# Designing a minibinder for a bacterial DUF3848 domain-containing protein

The binder covers a helical surface of its target, a bacterial DUF3848 domain-containing protein. This surface has a nonpolar middle, bordered by acidic side chains in some places and basic ones in others. The binder, 87 residues long, meets it mainly with two helices.

Target sequence: MCSNETKTEKAGEEMAHKLKTIRADMLMLQYQLERELIRYVKRYLAQPRTTLITEDEQFVFMCELYDYVENTEFSPEMVSSLMKTKNVLELSWDMWIDDGFLEDGEDSIKKVAELLQKGKI

Starting binder: MREEELEEIRRKVRRNKATLRILRIFLRRVERHGSIPEEDIQVVIDLYDRFVDPEEFENPKENPPESLSNQREQLMEVIERLEERLQ

In silico complex, binder last:
């Protein structure tokens, strides 16, 4: 009698803990990206106005990618991979610039996650 | 000529959207924490100055694209909320 109720209660507690951990990781990723974005914006605005034109595209790209992440559910594996670095948005920009087969920030961040998972970056 | 003008409008729309995103991040921080660092207040001012083009404000086109008009409205709303909360 006691063992069956204990197993059900333990399974429910493990499920709730697992879901809380997944949500917390995604929130932590979003916070980490927000910090990266603000750090970049401070550097961007400190530059001479004539220099801003080429990095205006990077500013736009990183903001659009941040918005994408905020509105998208990533797998736990992808979140774990992306949290291995503090420069996810900047790496995604660099990847997009360097790889002619990537179409947008969505493709770029997926590629960054893949490379981080494989330890290639 | 006309293609260059269309591309300039597209860049403005995307830049305005990005600027609004950053301003909304700061608004969210003020709403959650009651304040933002003093150095970040200057970032808000700098972003607003880049967003608002004095020539466009004083000499608006007779028939501006709807997207630019909507962004101007959204900018004014976000700035008003930021000013209210940062006072």
């Amino acid at each position: 009698m006691c063992s069956n109720e204990t197993k059900t209660e333990k399974a429910g507690e493990e499920m709730a803990h697992k879901l809380k951990t997944i949500r917390a990781d995604m929130l932590m990723l979003q916070y980490q990206l927000e910090r990266e974005l603000i750090r970049y914006v401070k550097r961007y605005l400190a530059q001479p106005r004539t220099t801003l034109i080429t990095e205006d595209e990077q500013f736009v790209f990183m903001c659009e990618l941040y918005d994408y992440v905020e509105n998208t559910e990533f797998s736990p594996e992808m979140v774990s991979s992306l949290m291995k670095t503090k420069n996810v948005l900047e790496l995604s920009w660099d990847m997009w610039i360097d790889d002619g087969f990537l179409e947008d920030g969505e493709d770029s961040i997926k590629k960054v996650a893949e490379l981080l998972q494989k330890g290639k970056i | 000529m006309r293609e260059e003008e269309l591309e300039e409008i597209r860049r403005k729309v995307r830049r305005n959207k990005a600027t609004l995103r950053i301003l909304r991040i700061f608004l969210r921080r003020v709403e959650r924490h009651g304040s933002i660092p003093e150095e970040d207040i200057q970032v808000v001012i700098d972003l607003y100055d880049r967003f608002v083009d004095p020539e466009e404000f004083e000499n608006p086109k007779e028939n501006p694209p709807e997207s630019l008009s909507n962004q101007r409205e959204q900018l004014m709303e976000v700035i008003e909320r930021l000013e209210e909360r940062l006072q």

All structures and outcomes here are computed rather than measured. Each step makes replacements in the best binder so far, called the parent sequence, and compares the variant with it.

## 1. R15N

Binder Arg15, in helix 1, forms a salt bridge with target Asp56. What is the predicted binding outcome of R15N?

Result: A reduction. Asn15 only grazes the target, and binder Arg14 loses its bridge to target Glu64. A short, neutral amide probably cannot replace the charge pairing.

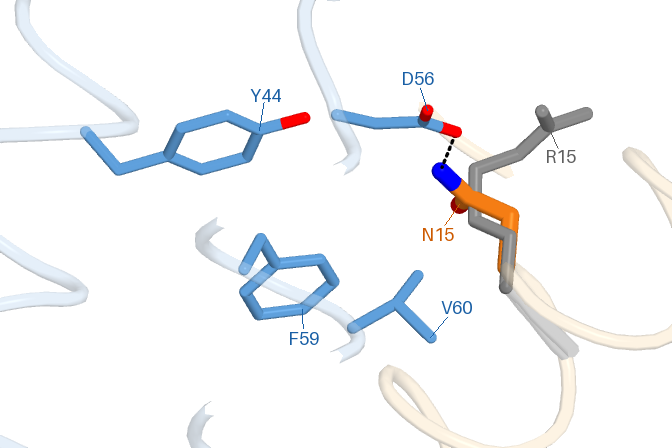
R15N, with the old side chain gray, the new one orange, and target Tyr44, Asp56, Phe59 and Val60 blue. These views use one predicted model apiece and draw its polar contacts as dashes; the text goes by what most predictions agree on, which may be fewer bonds.

## 2. P64Y

Binder Pro64 lies in a loop, without lasting target contact. How does P64Y compare with the parent sequence in predicted affinity?

Result: It matches closely and is not kept. Tyr64 also makes no lasting contact, which likely explains the tie.

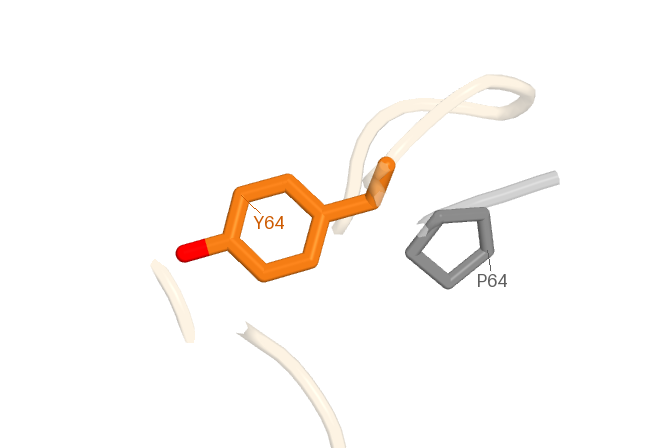
P64Y, with no target residue near enough to draw.

## 3. R14F/R21H

In binder helix 1, Arg14 touches target Val60 and pairs with Glu64, while Arg21 lies against target Tyr66 and pairs with Asp67 and Glu70. Would you expect R14F/R21H to loosen the binder's hold?

Result: Yes, the predicted hold loosens. Both rings still pack against the target, but the salt bridges vanish. Lost charge pairing is the likely cause, though neither replacement is tested alone.

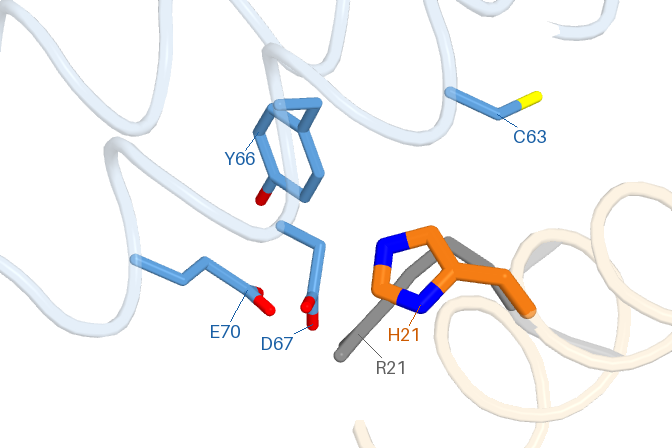
R21H beside target Cys63, Tyr66, Asp67 and Glu70.

## 4. R15P

Would R15P, which removes the binder arginine paired with target Asp56, strengthen the modelled grip?

Result: No, the modelled grip weakens. Pro15 only brushes target Asp56 and Phe59. As with asparagine, the missing bridge probably matters, and proline may also strain the helix.

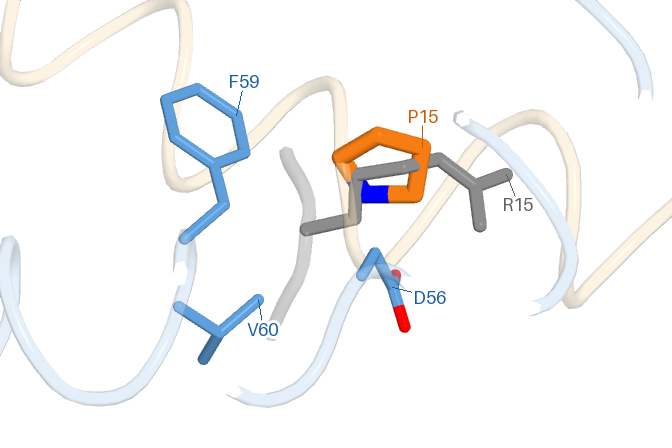
R15P near target Asp56, Phe59 and Val60.

## 5. I25R

Binder Ile25, in helix 1, rests against target Glu34 and Tyr66. Is I25R predicted to bind more tightly than the parent sequence?

Result: No, predicted binding is weaker. Arg25 keeps the Tyr66 contact and pairs with target Glu70, but binder Arg21 loses both partners. The new arginine seems to compete with an existing one.

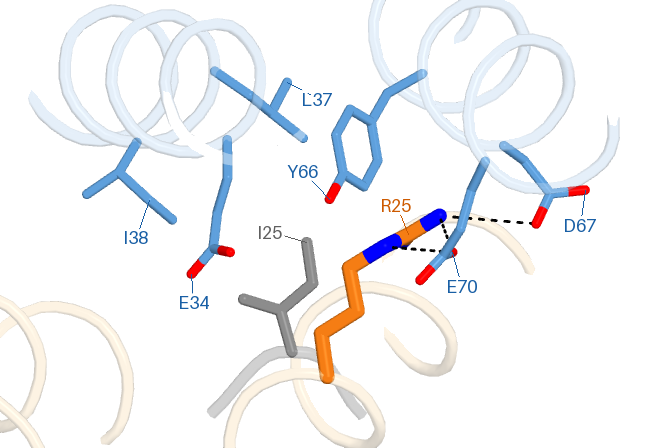
I25R among target Glu34, Leu37, Tyr66 and Glu70.

## 6. R29Y/D40A

Binder Arg29, in helix 1, pairs with target Glu34, and binder Asp40, in helix 2, with target Lys42. How does R29Y/D40A change predicted affinity?

Result: It lowers it sharply. The variant cannot be placed reliably, so its contacts are unknown. Removing charge pairs from both helices may be responsible.

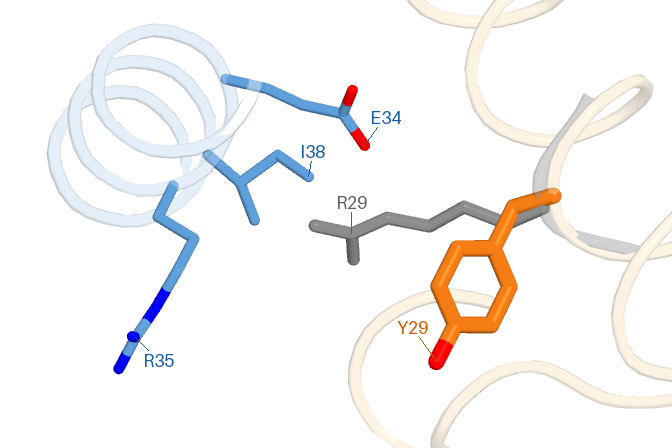
R29Y, overlaid on the parent's pose, near target Glu34, Arg35 and Ile38.

## 7. R32E

Binder Arg32, in helix 1, has no persistent target contact. What does R32E do to predicted binding?

Result: It improves it, and the variant becomes the parent sequence. Glu32 has no persistent contact either, though binder Arg15 now touches target Ile53. The contacts do not clearly explain the gain; reduced repulsion within this arginine-rich helix is one possibility.

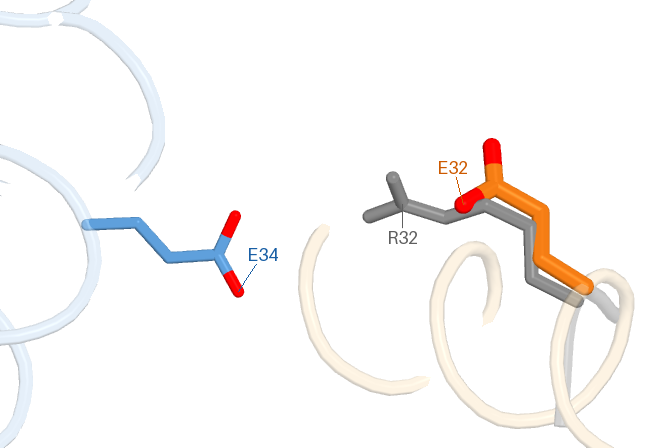
R32E with target Glu34.

## 8. V43E

Binder Val43, in helix 2, leans on target Lys42. How does V43E measure up in predicted affinity?

Result: It falls short of the parent sequence. Glu43 forms no bridge with that lysine and only skims target Leu45. Valine probably suits the lysine's hydrocarbon stem, a reminder that charged residues also offer nonpolar surface.

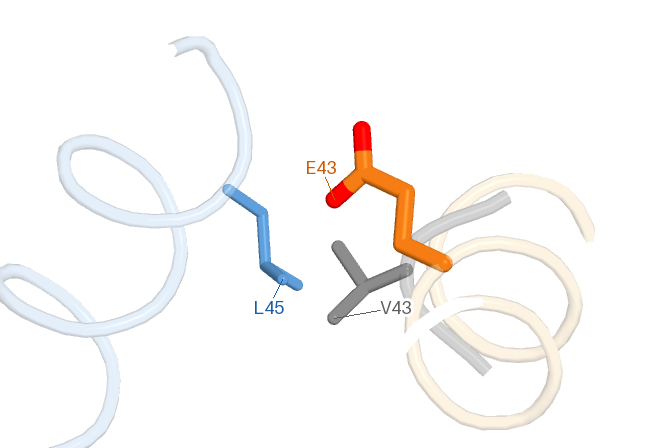
V43E near target Leu45, with the parent overlaid on the variant's pose.

## 9. R29I/E39F

Binder Arg29 pairs with target Glu34 but sits near the like-charged target Arg35. Binder Glu39, in helix 2, grazes target Arg35 and Lys42. Would you expect R29I/E39F to loosen the hold?

Result: Yes, the computed hold loosens. Ile29 scarcely reaches target Ile38, and Phe39 finds no stable partner. Together they apparently give up a salt bridge for little packing.

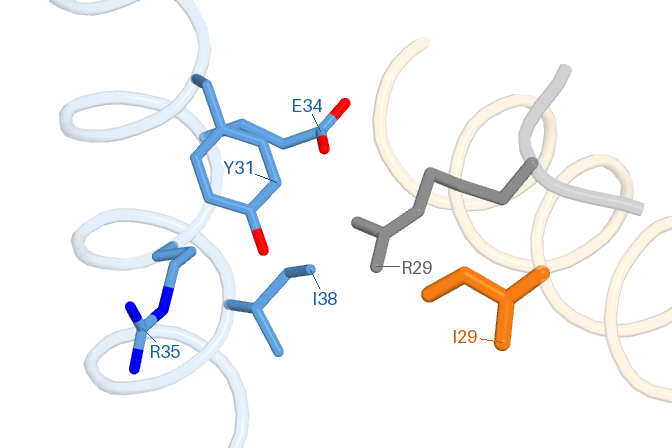
R29I beside target Tyr31, Glu34, Arg35 and Ile38.

## 10. R11Y/D40A

Binder Arg11, in helix 1, pairs with target Asp56 and hydrogen-bonds to the backbone of target Thr54. Binder Asp40 bridges to target Arg35 and Lys42. Would R11Y/D40A strengthen the modelled grip?

Result: No, it is predicted to be far weaker, and no reliable pose emerges. Sharing D40A with step 6 makes that replacement a suspect, but neither step isolates it.

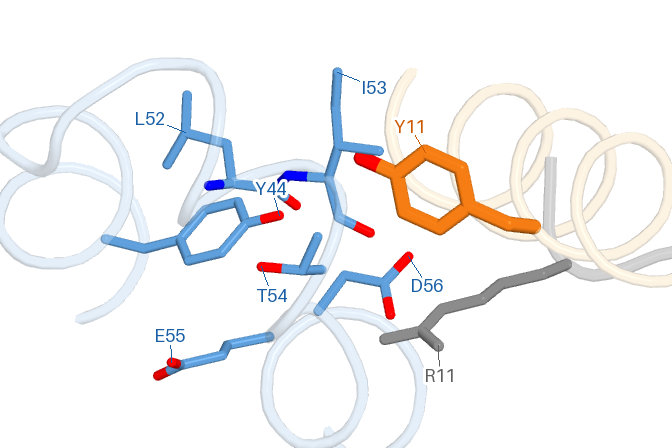
R11Y, overlaid on the parent's pose, near target Ile53, Thr54 and Asp56.

## 11. R15N/D46Y

Binder Arg15 now touches target Ile53 and Phe59 as well as Asp56, and binder Asp46, in helix 2, touches target Leu45. Is R15N/D46Y expected to bind more tightly?

Result: No, predicted binding is much weaker, with no dependable placement. R15N was harmful alone on an earlier parent, so it probably contributes; the role of D46Y is unclear.

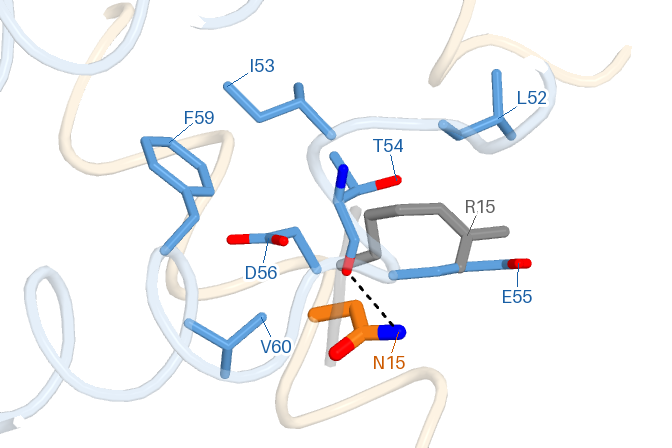
R15N near target Ile53, Asp56 and Phe59.

## 12. R50Q

Binder Arg50, in helix 2, touches target Leu45 and Leu52 and hydrogen-bonds to the backbone of target Gln47. Its own backbone bonds to target Arg49. How does R50Q change predicted affinity?

Result: It raises it, and R50Q joins the parent sequence. Gln50 keeps the Leu52 contact and the backbone bond to Arg49, and adds another hydrogen bond to that arginine. A neutral amide probably suits this positive neighbour better.

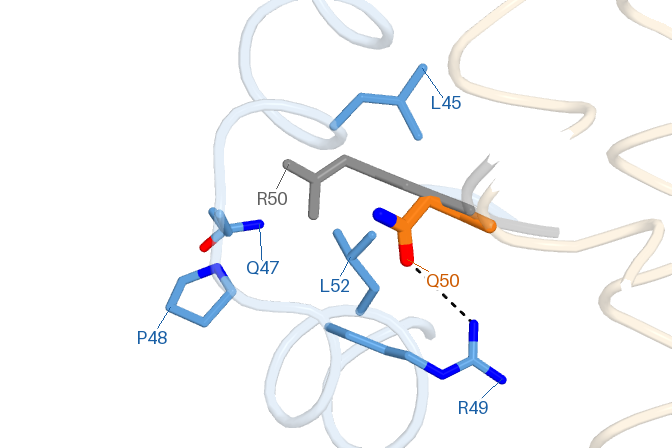
R50Q among target Leu45, Gln47, Arg49 and Leu52.

## 13. D46H/D53E

Binder Asp46 now only brushes target Leu45, and binder Asp53, in a loop, has no regular partner. What is the predicted outcome of D46H/D53E?

Result: No meaningful shift, so the parent sequence stays. His46 settles against Leu45 and Glu53 remains free, while binder Arg11 and Arg15 lose some packing. Gains and losses may cancel.

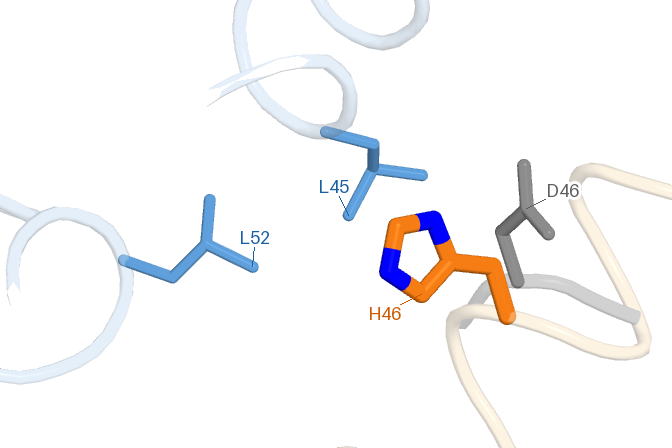
D46H with target Leu45 and Leu52.

## 14. R15Y/T19A

Binder Arg15 pairs with target Asp56 and now also bonds to the backbone of target Ile53. Binder Thr19, a turn along, grazes target Phe59. How does R15Y/T19A compare in predicted affinity?

Result: It falls far short of the parent sequence. Tyr15 lies against target Tyr44, Asp56 and Phe59 but makes neither polar link, and Ala19 still grazes Phe59. Aromatic packing seems a poor substitute for arginine, though T19A may contribute.

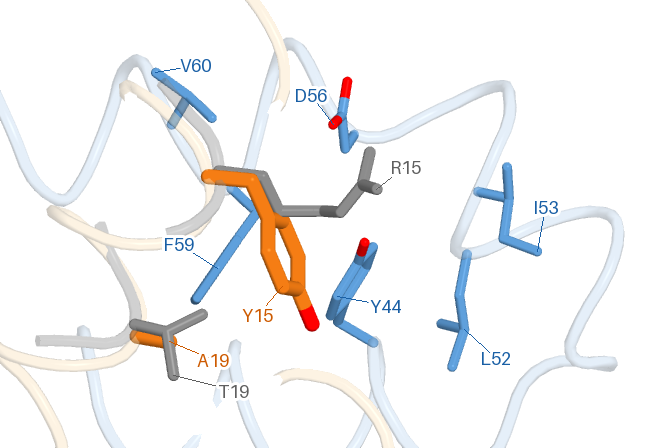
R15Y/T19A beside target Tyr44, Ile53, Asp56 and Phe59.

## 15. F26L/D53N

Binder Phe26, in helix 1, rests on target Ile38, while binder Asp53 has no lasting contact. Would you expect F26L/D53N to loosen the hold?

Result: No, the predicted hold tightens, and both replacements enter the parent sequence. Leu26 still meets Ile38, Asn53 stays free, and binder Asp46 gains packing against target Leu45. Leucine may fit more comfortably, but either replacement could be responsible.

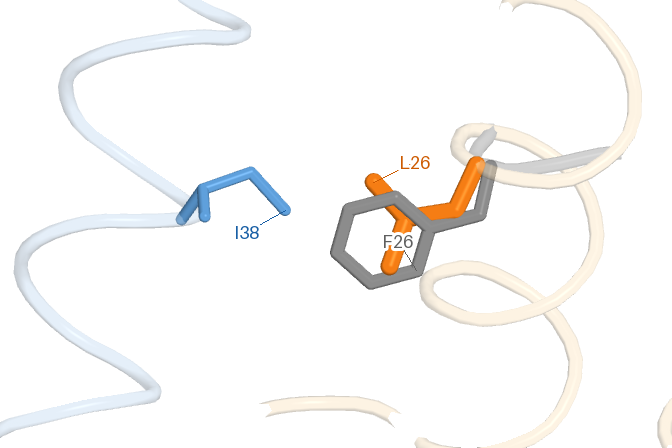
F26L with target Ile38.

## 16. R28S

Binder Arg28, in helix 1, hydrogen-bonds to target Tyr66 and pairs with target Glu70. Would R28S strengthen the modelled grip?

Result: No, predicted binding stays roughly level, and the parent sequence is retained. Ser28 loses both links. They appear dispensable, perhaps because binder Arg21 already engages the same residues.

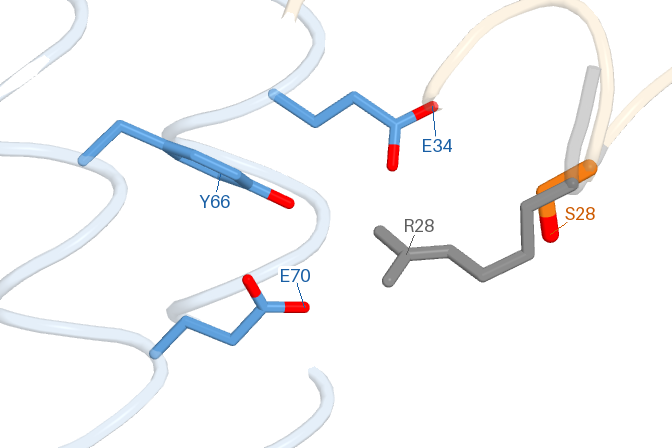
R28S near target Glu34, Tyr66 and Glu70.

## 17. D46V/L47Y

Binder Asp46 and Leu47, in helix 2, both press against target Leu45. Is D46V/L47Y predicted to bind more tightly?

Result: No, computed binding is far weaker. Neither new residue keeps a stable contact, and binder Arg15 loses target Ile53. Tyrosine may be too bulky here, but its effect cannot be separated from valine's.

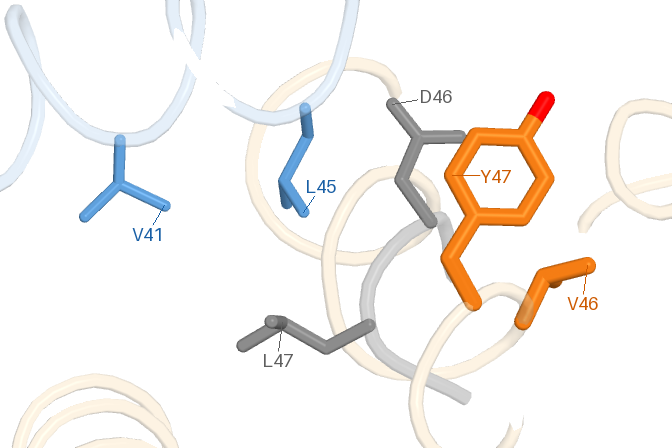
D46V/L47Y with target Val41 and Leu45.

## 18. E39W

Binder Glu39 now forms a salt bridge with target Lys42. How does E39W change predicted affinity?

Result: It lowers it. Trp39 lies against the lysine, but that packing probably fails to repay the lost charge attraction.

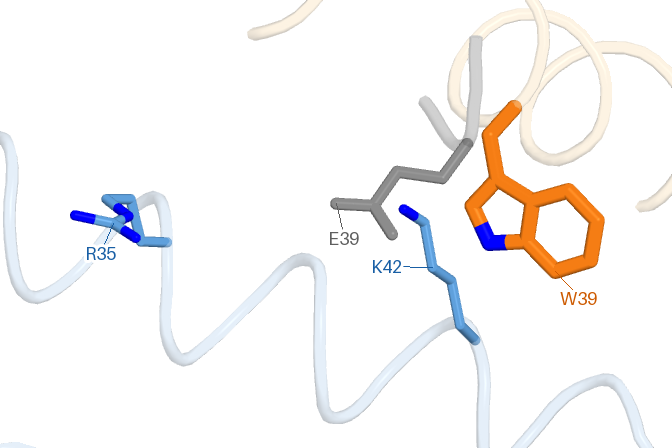
E39W beside target Arg35 and Lys42.

## 19. D40E

Binder Asp40 pairs with target Arg35. What is the predicted binding outcome of D40E?

Result: No meaningful shift, and it is not kept. Glu40 trades the bridge for contact with target Ile38. That particular bridge therefore seems optional, though negative charge near this basic patch may still help.

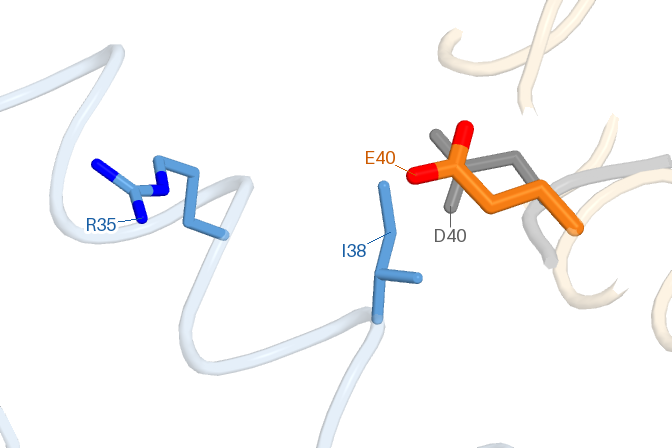
D40E near target Arg35 and Ile38.

## What this target wants

The best design comes from step 15. It carries F26L/R32E/R50Q/D53N and is predicted to bind far better than the starting binder.

Final binder: MREEELEEIRRKVRRNKATLRILRILLRRVEEHGSIPEEDIQVVIDLYDQFVNPEEFENPKENPPESLSNQREQLMEVIERLEERLQ

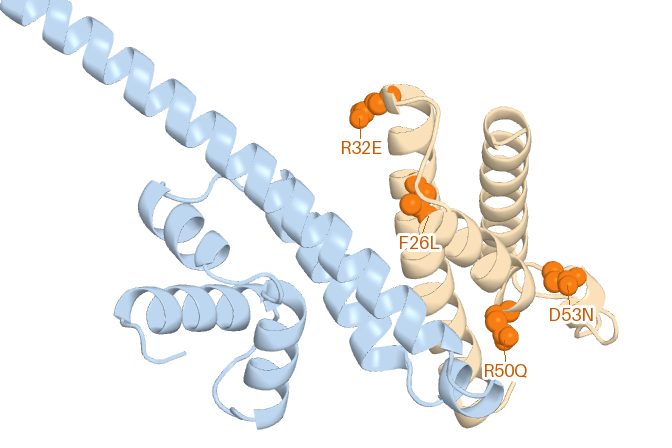
The final complex, with the target pale blue, the binder pale orange and the replaced side chains as orange spheres.

The predictions favor a nonpolar centre with complementary polar edges. Binder Ala18 and Ile22, never varied, cover the target patch around Phe59 and Cys63. Binder Ile25, Leu26, Val43 and Leu47 extend the packing to target Tyr66, Ile38, Lys42 and Leu45, respectively. Moderately sized nonpolar side chains appear to suit these positions.

Along the target's acidic edge, the models favor binder Arg15 facing Asp56 and probably binder Arg21 facing Asp67 and Glu70. Near target Arg35 and Lys42, they favor an acid at binder position 39 and probably at 40. Binder position 50 does better with glutamine than arginine beside target Arg49, and binder position 32 does better with glutamate despite making no lasting contact. Binder positions 28 and 64 tolerate the replacements tried.

The predictions argue against replacing binder Arg15, putting charges into packing positions such as 25 and 43, or trading the charged residues at the interface edges for aromatic bulk.